Replacements in an antibody Fv against an Arabidopsis Gnk2-homologous domain

An arginine stood out on the strands of this site, a long, charged side chain in mostly hydrophobic company. It belonged to the target, the Gnk2-homologous domain of putative cysteine-rich repeat secretory protein 5 from Arabidopsis thaliana. Every structure, gain, loss and tie described here was computed, not measured.

Target sequence: SQMLIDCTQFDNVTRTSSYLSNRDTVLSTLRNRSSIGSYSNATAGLSPNTIYGMFLCRGDLNRTSCSDCVNATTLEIYKSCFYRKSALVISNECIVRYSNVSF

Starting Fv: VH: QVQLVQSGAEVKKPGASVKVSCKAFGYTFTSYRIHWVRQAPGQGLEWVGWIRADNGDTNYAQKFQGRVTMTRDTSISTAYMELSRLRSDDTAVYYCARFDPLFLYLDIWGQGTMVTVSS VL: DIQMTQSPSSVSASVGDRVTIACRASESIELRLNWYQQRPGKAPQLLIYAASWLYSGVPSRFSGSGSGTDFTLTINSLQPEDFATYYCQQLKSNPYTFGGGTKLEIK

This is the structural model for those sequences.
């Protein structure tokens, strides 16, 4: 499906293992939860390397379609936004977002 | 409560300038852009431009390039739009609106500022 | 400049009706389309972003669809408070143009 990809924070993270590790933890948590619900948020890490994330699936998706969308979307984040502090990816099926700012 | 509060109505003569303020409350001002949108009486919405609150970068519609200046003061969480060399067809309500770059939408709008330009 | 054409320019409908409003972009804007409601004398209010996603607090009778160049806003079971003018806006490129508006009158 079509995806709107917006890594609006073009600031790159330095290659600190803490920030990127916290992002990986958040995205992995979101993928895991997408098989059991239509929405979740997640948080990992301590200031100043705290990462906040969320996914939202459309209410008419079954569990498999929601999980497939969130999985594909998190892979796209890695492909397109790997070193970015935040990213938002929207499709017609789901939204996935991570950020260094609470939302 | 999250809100944008704009300065009061202005009456100006052609050739003058006007500066409208937009003060932000209840959110981290530097995390968002401020868009300016105007609406002439009985007409639709017209996009004027945006400013990034964090660094002051601007983006203007070509129609207004050279006549509009957008600025902000982060110490008081306030954005400004100045329009110069006013003409009668600049008569409009001028809105500021918060743009969330992470969701790509204008979710909080100011109450509007009527600017009347009459000879 | 990307032109945004709304149709119809006005519509009269009864409470409980289903109303559909169209917005067409002169070139593909992907999913970068928002819908706003403006009641008389008030600032616009966001209804839908990214073509089809409801903004927080917006009643579920509102829905949006489309991608590319053709988009629709649908109001199911029209309520008296839905009397307003509706605008679409593209957010692909400067200038971030609005459609001309659709005035909805309740009978």
């Amino acid at each position: 499906s079509q995806m709107l990809i917006d890594c609006t924070q073009f600031d790159n993270v330095t290659r600190t293992s803490s920030y990127l590790s916290n992002r990986d933890t958040v995205l992995s948590t979101l993928r895991n939860r997408s098989s059991i619900g239509s929405y979740s948020n997640a948080t990992a890490g301590l200031s100043p390397n705290t990462i906040y994330g969320m996914f939202l699936c459309r209410g008419d998706l079954n569990r498999t379609s929601c999980s497939d969308c969130v999985n594909a979307t998190t892979l796209e984040i890695y492909k397109s936004c790997f070193y970015r502090k935040s990213a938002l990816v929207i499709s017609n099926e789901c939204i996935v977002r991570y950020s260094n700012v609470s939302f | 409560q999250v809100q944008l509060v704009q300065s009061g109505a202005e009456v100006k003569k052609p050739g003058a300038s006007v500066k409208v303020s937009c003060k932000a409350f209840g959110y981290t001002f530097t995390s968002y852009r401020i868009h300016w949108v105007r609406q002439a009486p009985g007409q639709g919405l017209e996009w004027v431009g945006w400013i990034r609150a964090d660094n002051g970068d601007t983006n203007y519609a070509q129609k207004f390039q050279g006549r509009v200046t957008m600025t902000r003061d982060t110490s008081i969480s306030t954005a400004y739009m100045e329009l110069s060399r006013l003409r009668s067809d600049d008569t409009a309500v001028y809105y500021c609106a918060r743009f969330d770059p992470l969701f790509l939408y204008l979710d909080i709008w100011g109450q509007g500022t009527m600017v009347t330009v009459s000879s | 400049d990307i032109q945004m054409t709304q149709s119809p320019s006005s519509v009269s409908a009864s409470v409980g009706d289903r109303v559909t409003i169209a917005c067409r972009a002169s070139e593909s804007i992907e999913l970068r389309l928002n819908w706003y409601q403006q009641r008389p004398g008030k600032a616009p209010q966001l209804l839908i972003y990214a073509a089809s996603w409801l903004y927080s607090g917006v009643p579920s009778r509102f829905s949006g669809s489309g991608s590319g160049t053709d988009f629709t806003l649908t109001i199911n079971s029209l309520q008296p408070e839905d009397f307003a003018t509706y605008y679409c806006q593209q957010l692909k490129s400067n200038p971030y143009t609005f459609g001309g508006g659709t005035k909805l009158e309740i009978k």

Numbering is sequential along each chain, with binder residues marked VH or VL. The starting Fv, which could not be placed on the target with confidence, served as the current lead until a mutant beat it.

The first mutant was VH Phe103Leu in CDR-H3, where the phenylalanine had no assignable contacts. It fared as poorly as the start in silico and was dropped. Trading the ring for a smaller aliphatic side chain left the binding mode unresolved.

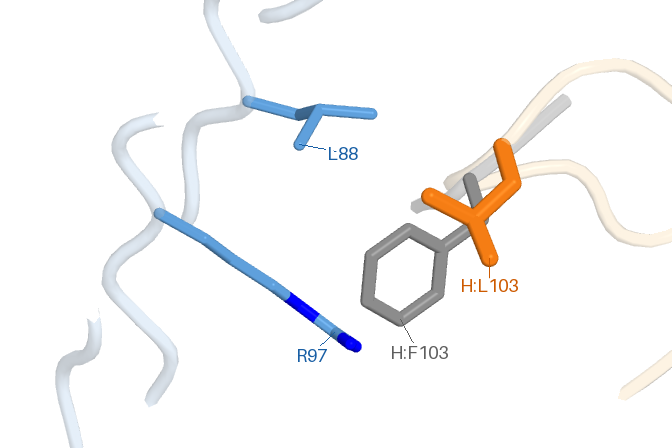
VH Phe103Leu with target Leu88 and Arg97, showing the old side chain in gray, the new one in orange and target residues in blue. These views use one predicted model apiece and draw its polar contacts as dashes; the text counts only contacts that most of the models share.

VH Pro101Ser + VL Arg32Val replaced a CDR-H3 proline and a CDR-L1 arginine, neither with known partners. The mutant tied with the start and was set aside. Loosening one loop and removing a charge from the other produced no reliable pose.

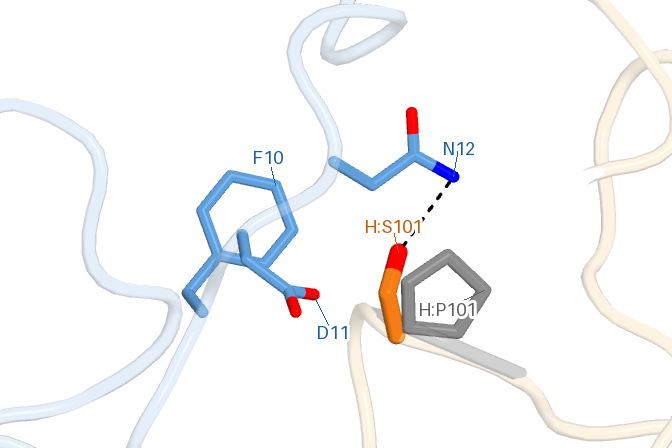
VH Pro101Ser with target Phe10, Asp11 and Asn12, the old binder overlaid on the new pose.

VL Leu31Gly + VL Arg32Phe changed adjacent CDR-L1 residues whose contacts were likewise undefined. Performance stayed equally poor, and neither was kept. With a flexible glycine beside an aromatic ring, the placement remained uncertain.

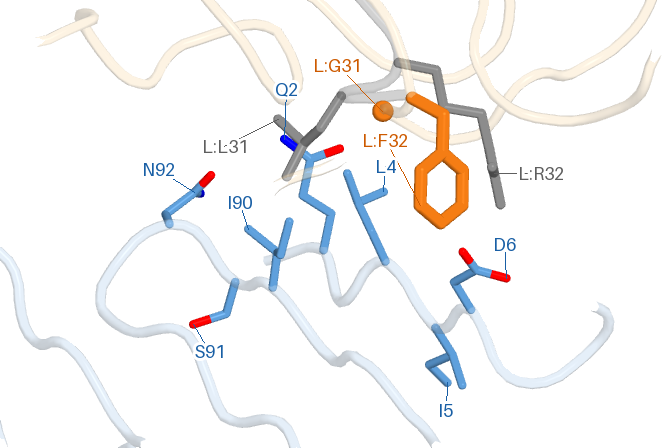
VL Leu31Gly + VL Arg32Phe with target Gln2, Leu4, Ile5, Asp6, Ile90, Ser91 and Asn92.

VL Tyr49Glu put an acid in place of a framework tyrosine with no established partner. It did no better than the start and was discarded, again without a trustworthy interface to interpret.

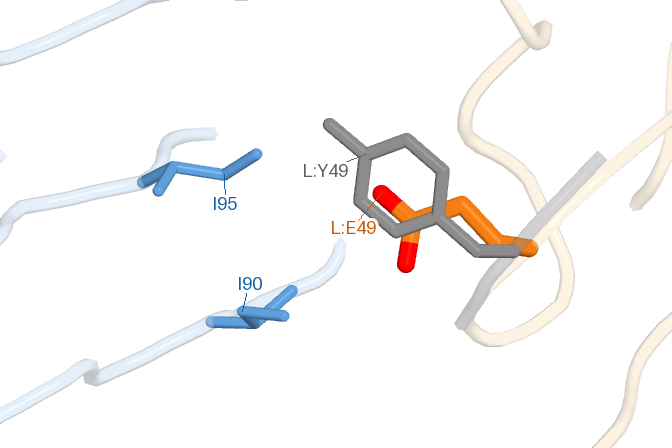
VL Tyr49Glu with target Ile90 and Ile95.

VL Ser52Asp exchanged a CDR-L2 hydroxyl, its contacts unknown, for a carboxylate. The result was another tie. The added charge did not settle the Fv on the target, so the serine stayed.

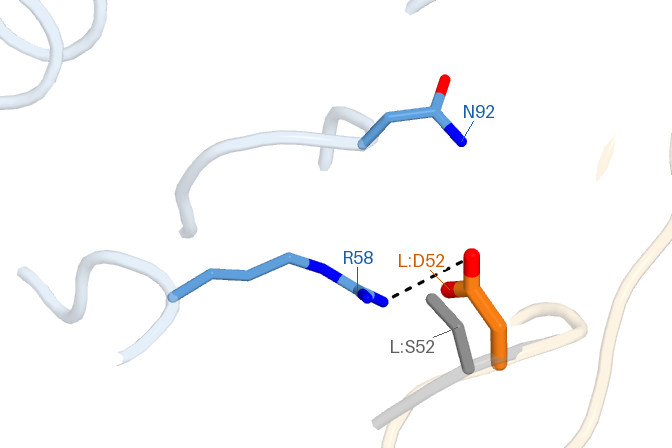
VL Ser52Asp with target Arg58 and Asn92.

VH Arg33Tyr replaced a CDR-H1 arginine that had no defined contacts. This mutant outperformed the start in silico and became the current lead. The tyrosine made no consistent contact with the target, so contacts did not explain the gain. Removing the charge or reshaping the nearby loops may have helped indirectly.

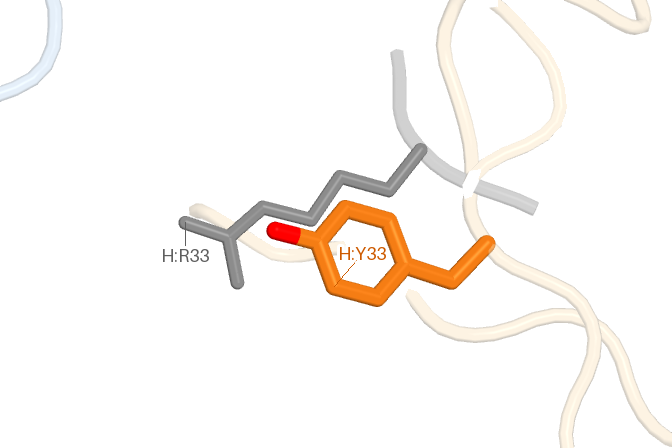
VH Arg33Tyr, with no target residue near enough to draw.

Next came VH Ser31Arg + VL Glu30Asp. The CDR-H1 serine had no stable partner, while the CDR-L1 glutamate rested against target Gln2. The pair underperformed the current lead in silico and was rejected. The pose became unreliable, perhaps because the shorter acid or the bulky arginine disturbed a tenuous arrangement, but their effects could not be separated.

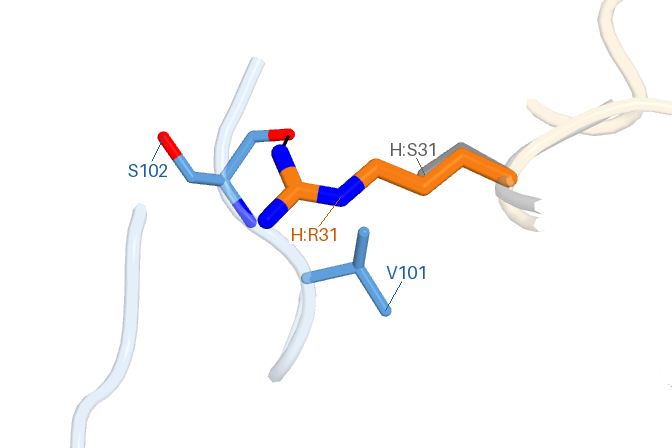
VH Ser31Arg with target Val101 and Ser102, the old binder overlaid on the new pose.

VH Ala53Pro + VH Pro101Arg + VH Leu102Ser altered CDR-H2 and CDR-H3. The alanine had no lasting contact, the proline grazed target Asp6, and the leucine lay against target Leu88. In silico the mutant outperformed the current lead, and all three replacements were carried forward.

VH Ser102 now packed against target Arg97, the strand arginine, and hydrogen-bonded to it. VH Arg101 brushed target Asp6, Thr8, Gln9, Phe10 and Leu88, while VH Pro53 found no regular partner. Elsewhere, VL Arg32 gained a hydrogen bond to the target Ile5 backbone and VL Ser67 met target Gln2, although VH Phe103 left target Leu88. A hydroxyl can accept a hydrogen bond from arginine where leucine cannot, which made the serine a plausible but unproven contributor.

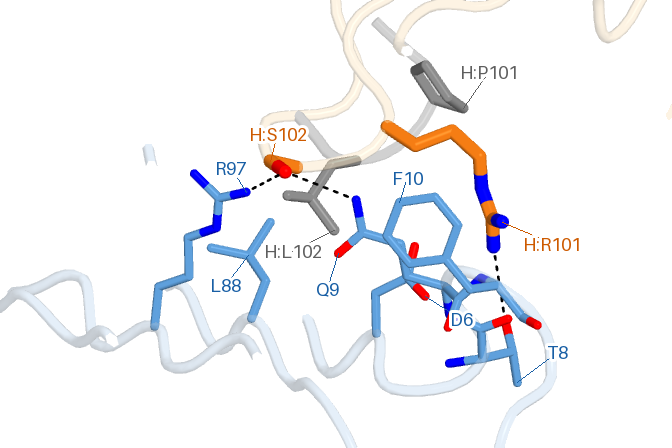
VH Pro101Arg + VH Leu102Ser with target Asp6, Thr8, Gln9, Phe10, Leu88 and Arg97.

In VL Glu30Gln + VL Leu31Tyr + VL Trp53Asn, the old glutamate had skimmed target Gln2, and the leucine had packed against target Gln2, Met3 and Ser91. The CDR-L2 tryptophan had covered target Leu56, Arg58, Ile90, Glu93, Cys94 and Ile95 and hydrogen-bonded to the target Ser91 backbone. The mutant underperformed in silico by a wide margin and was dropped. No dependable pose survived. Asparagine could hardly cover the same surface as an indole ring, making that a likely cause, though the other replacements may have shared the blame.

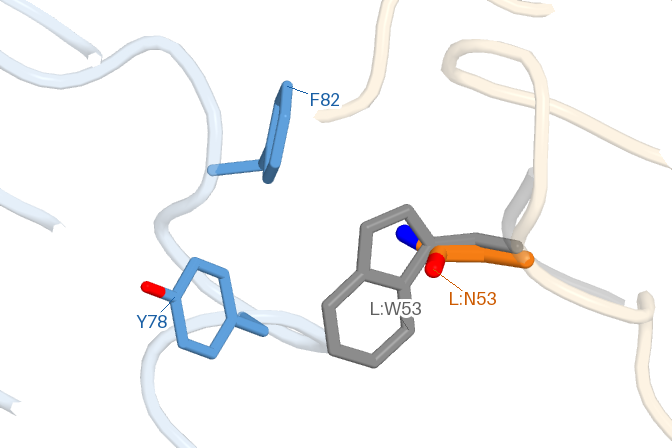
VL Trp53Asn with target Tyr78 and Phe82, the old binder overlaid on the new pose.

VH Asn55Asp + VH Arg101Pro + VL Glu30Asn changed an unengaged CDR-H2 asparagine, the arginine lightly touching target Asp6 and its surroundings, and the glutamate beside target Gln2. It came out about level with the current lead and was not adopted.

VH Asp55 remained unengaged, and VH Pro101 grazed target Thr8 and Leu88. VL Asn30 packed against target Gln2 and hydrogen-bonded to the target Met3 backbone, while VL Ser67 hydrogen-bonded to target Gln2. VL Arg32 exchanged its bond to target Ile5 for a salt bridge with target Asp6, and VL Leu31 traded target Gln2 and Ser91 for Leu4. The gains and losses may simply have cancelled.

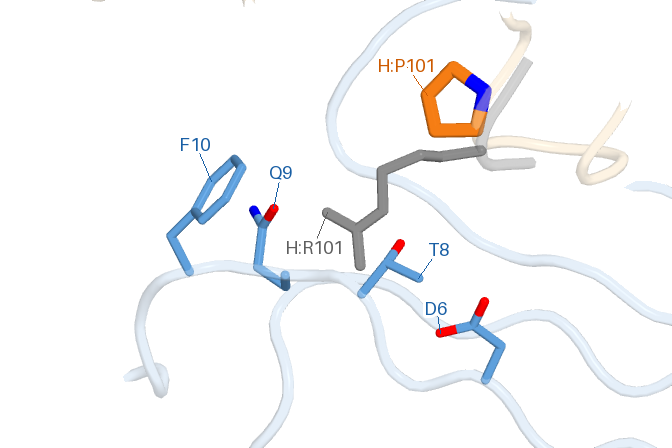
VH Arg101Pro with target Asp6, Thr8, Gln9 and Phe10.

VL Glu30Asp + VL Leu91His shortened the glutamate that skimmed target Gln2 and replaced a CDR-L3 leucine with no persistent contact. The pair outperformed the current lead in silico and took its place. VL Asp30 lightly touched target Gln2, Met3 and Leu4, and VL His91 just reached target Leu4. The fit around the target's N-terminal segment may have improved, but such faint contacts were weak evidence. The same aspartate had appeared in a losing mutant, so its companions or background apparently mattered.

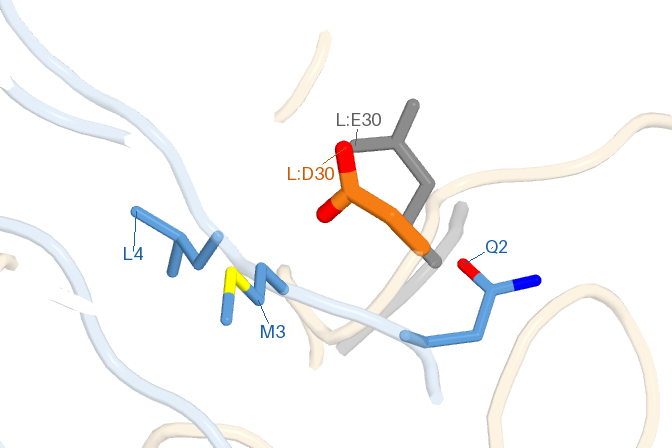
VL Glu30Asp with target Gln2, Met3 and Leu4.

VH Ser31Arg + VH Leu106Phe enlarged residues in CDR-H1 and CDR-H3, neither in regular contact with the target. Performance was essentially unchanged, and the current lead stood. VH Arg31 grazed target Phe10 and Val101, while VH Phe106 found no partner. VH Tyr33 and VH Arg52 gained packing against target Phe10, and VH Phe103 moved from target Ile95 to Leu88. However, VH Leu104 lost target Leu88 and VL Leu31 lost target Met3, suggesting that packing was merely redistributed.

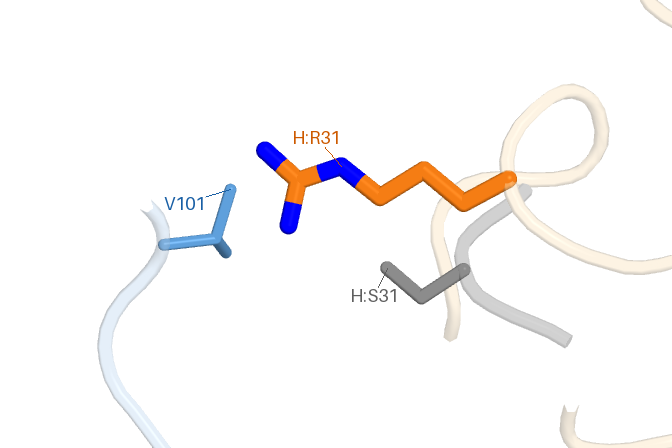
VH Ser31Arg with target Val101.

VH Ser31Arg + VL Ser93Asn paired the same arginine with a CDR-L3 replacement, and neither serine had held a stable contact. This combination outperformed the current lead in silico, and both were retained. VH Arg31 only brushed target Ser102, and VL Asn93 had no consistent partner, so the contacts offered little explanation.

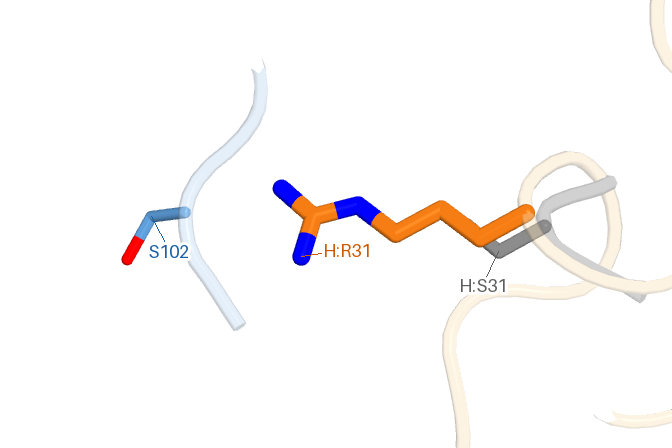
VH Ser31Arg with target Ser102.

VH Ser102Trp + VL Arg32Glu + VL Ala50Phe followed. The serine had hydrogen-bonded to target Arg97, the arginine had lain against target Leu4 while bonding to the target Ile5 backbone, and the CDR-L2 alanine had sat against target Ile90. The mutant heavily underperformed in silico and was discarded. It could no longer be placed with confidence. Large rings probably crowded positions suited to small residues, and a glutamate side chain could not donate the arginine's hydrogen bond, although none of these was tested alone.

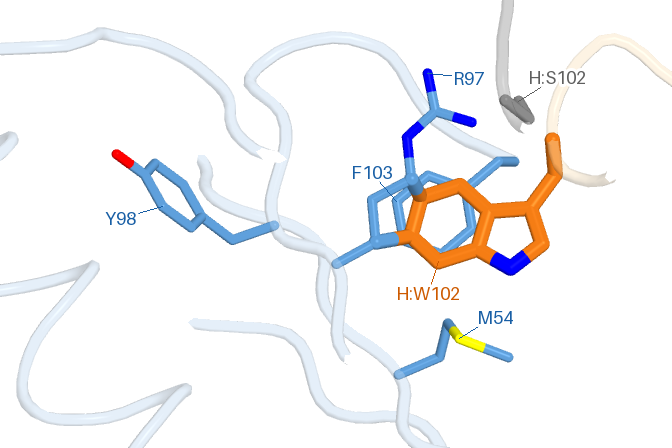
VH Ser102Trp with target Met54, Arg97, Tyr98 and Phe103.

VL Pro95Arg replaced a CDR-L3 proline with no sustained target contact. It roughly matched the current lead and was not kept. The arginine found no partner either. VH Arg101, VH Phe103 and VL Trp53 gained packing against target Phe10, Met54 and Cys57, respectively, but the extra contacts brought no clear benefit.

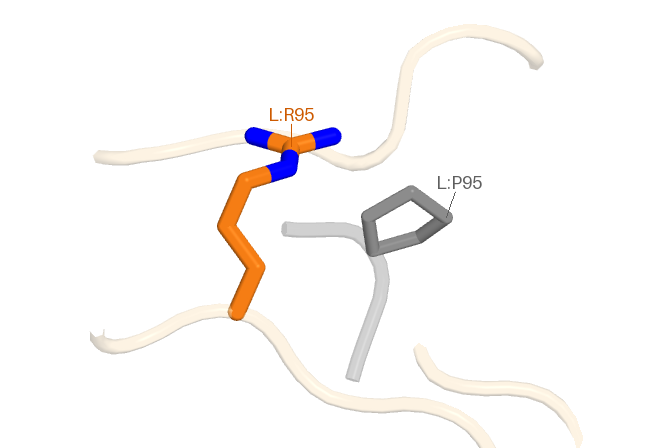
VL Pro95Arg, the old binder overlaid on the new pose, with no target residue near enough to draw.

The best design overall carried VH Ser31Arg + VH Arg33Tyr + VH Ala53Pro + VH Pro101Arg + VH Leu102Ser + VL Glu30Asp + VL Leu91His + VL Ser93Asn. It far outperformed the start in silico, with moderate confidence in its predicted interface.

Final Fv: VH: QVQLVQSGAEVKKPGASVKVSCKAFGYTFTRYYIHWVRQAPGQGLEWVGWIRPDNGDTNYAQKFQGRVTMTRDTSISTAYMELSRLRSDDTAVYYCARFDRSFLYLDIWGQGTMVTVSS VL: DIQMTQSPSSVSASVGDRVTIACRASESIDLRLNWYQQRPGKAPQLLIYAASWLYSGVPSRFSGSGSGTDFTLTINSLQPEDFATYYCQQHKNNPYTFGGGTKLEIK

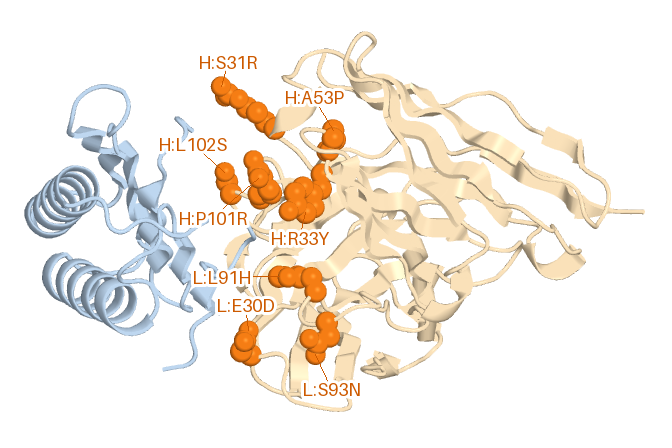
The whole final complex, with the target in pale blue, the binder in pale orange and side chains differing from the start as orange spheres.

The predictions favored hydrophobic cover for the target's strands. VL Trp53 spread a large aromatic ring over target Leu56, Ile90, Ile95 and their neighbors, with the small VL Ala50 against target Ile90. The rings of VL Tyr49 and VH Phe103 met target Ile95, and the aliphatic VH Leu104 lay on target Leu4, Asp6 and Leu88. On the loops, VL Leu31 covered target Gln2, Met3 and Ser91, and VL Ser67 also met target Gln2.

They also favored polar partners alongside that packing: a small hydroxyl at VH Ser102 for target Arg97, another at VL Ser52 for target Arg58 and Asn92, and a donor at VL Arg32 for the target Ile5 backbone. Most of these preferences were inferred from modelled contacts, and only tyrosine over arginine at VH position 33 was isolated as a gain. The combinations they most strongly disfavored shrank VL Trp53 while altering CDR-L1, or put bulky rings at VH Ser102 and VL Ala50 while reversing the charge of VL Arg32.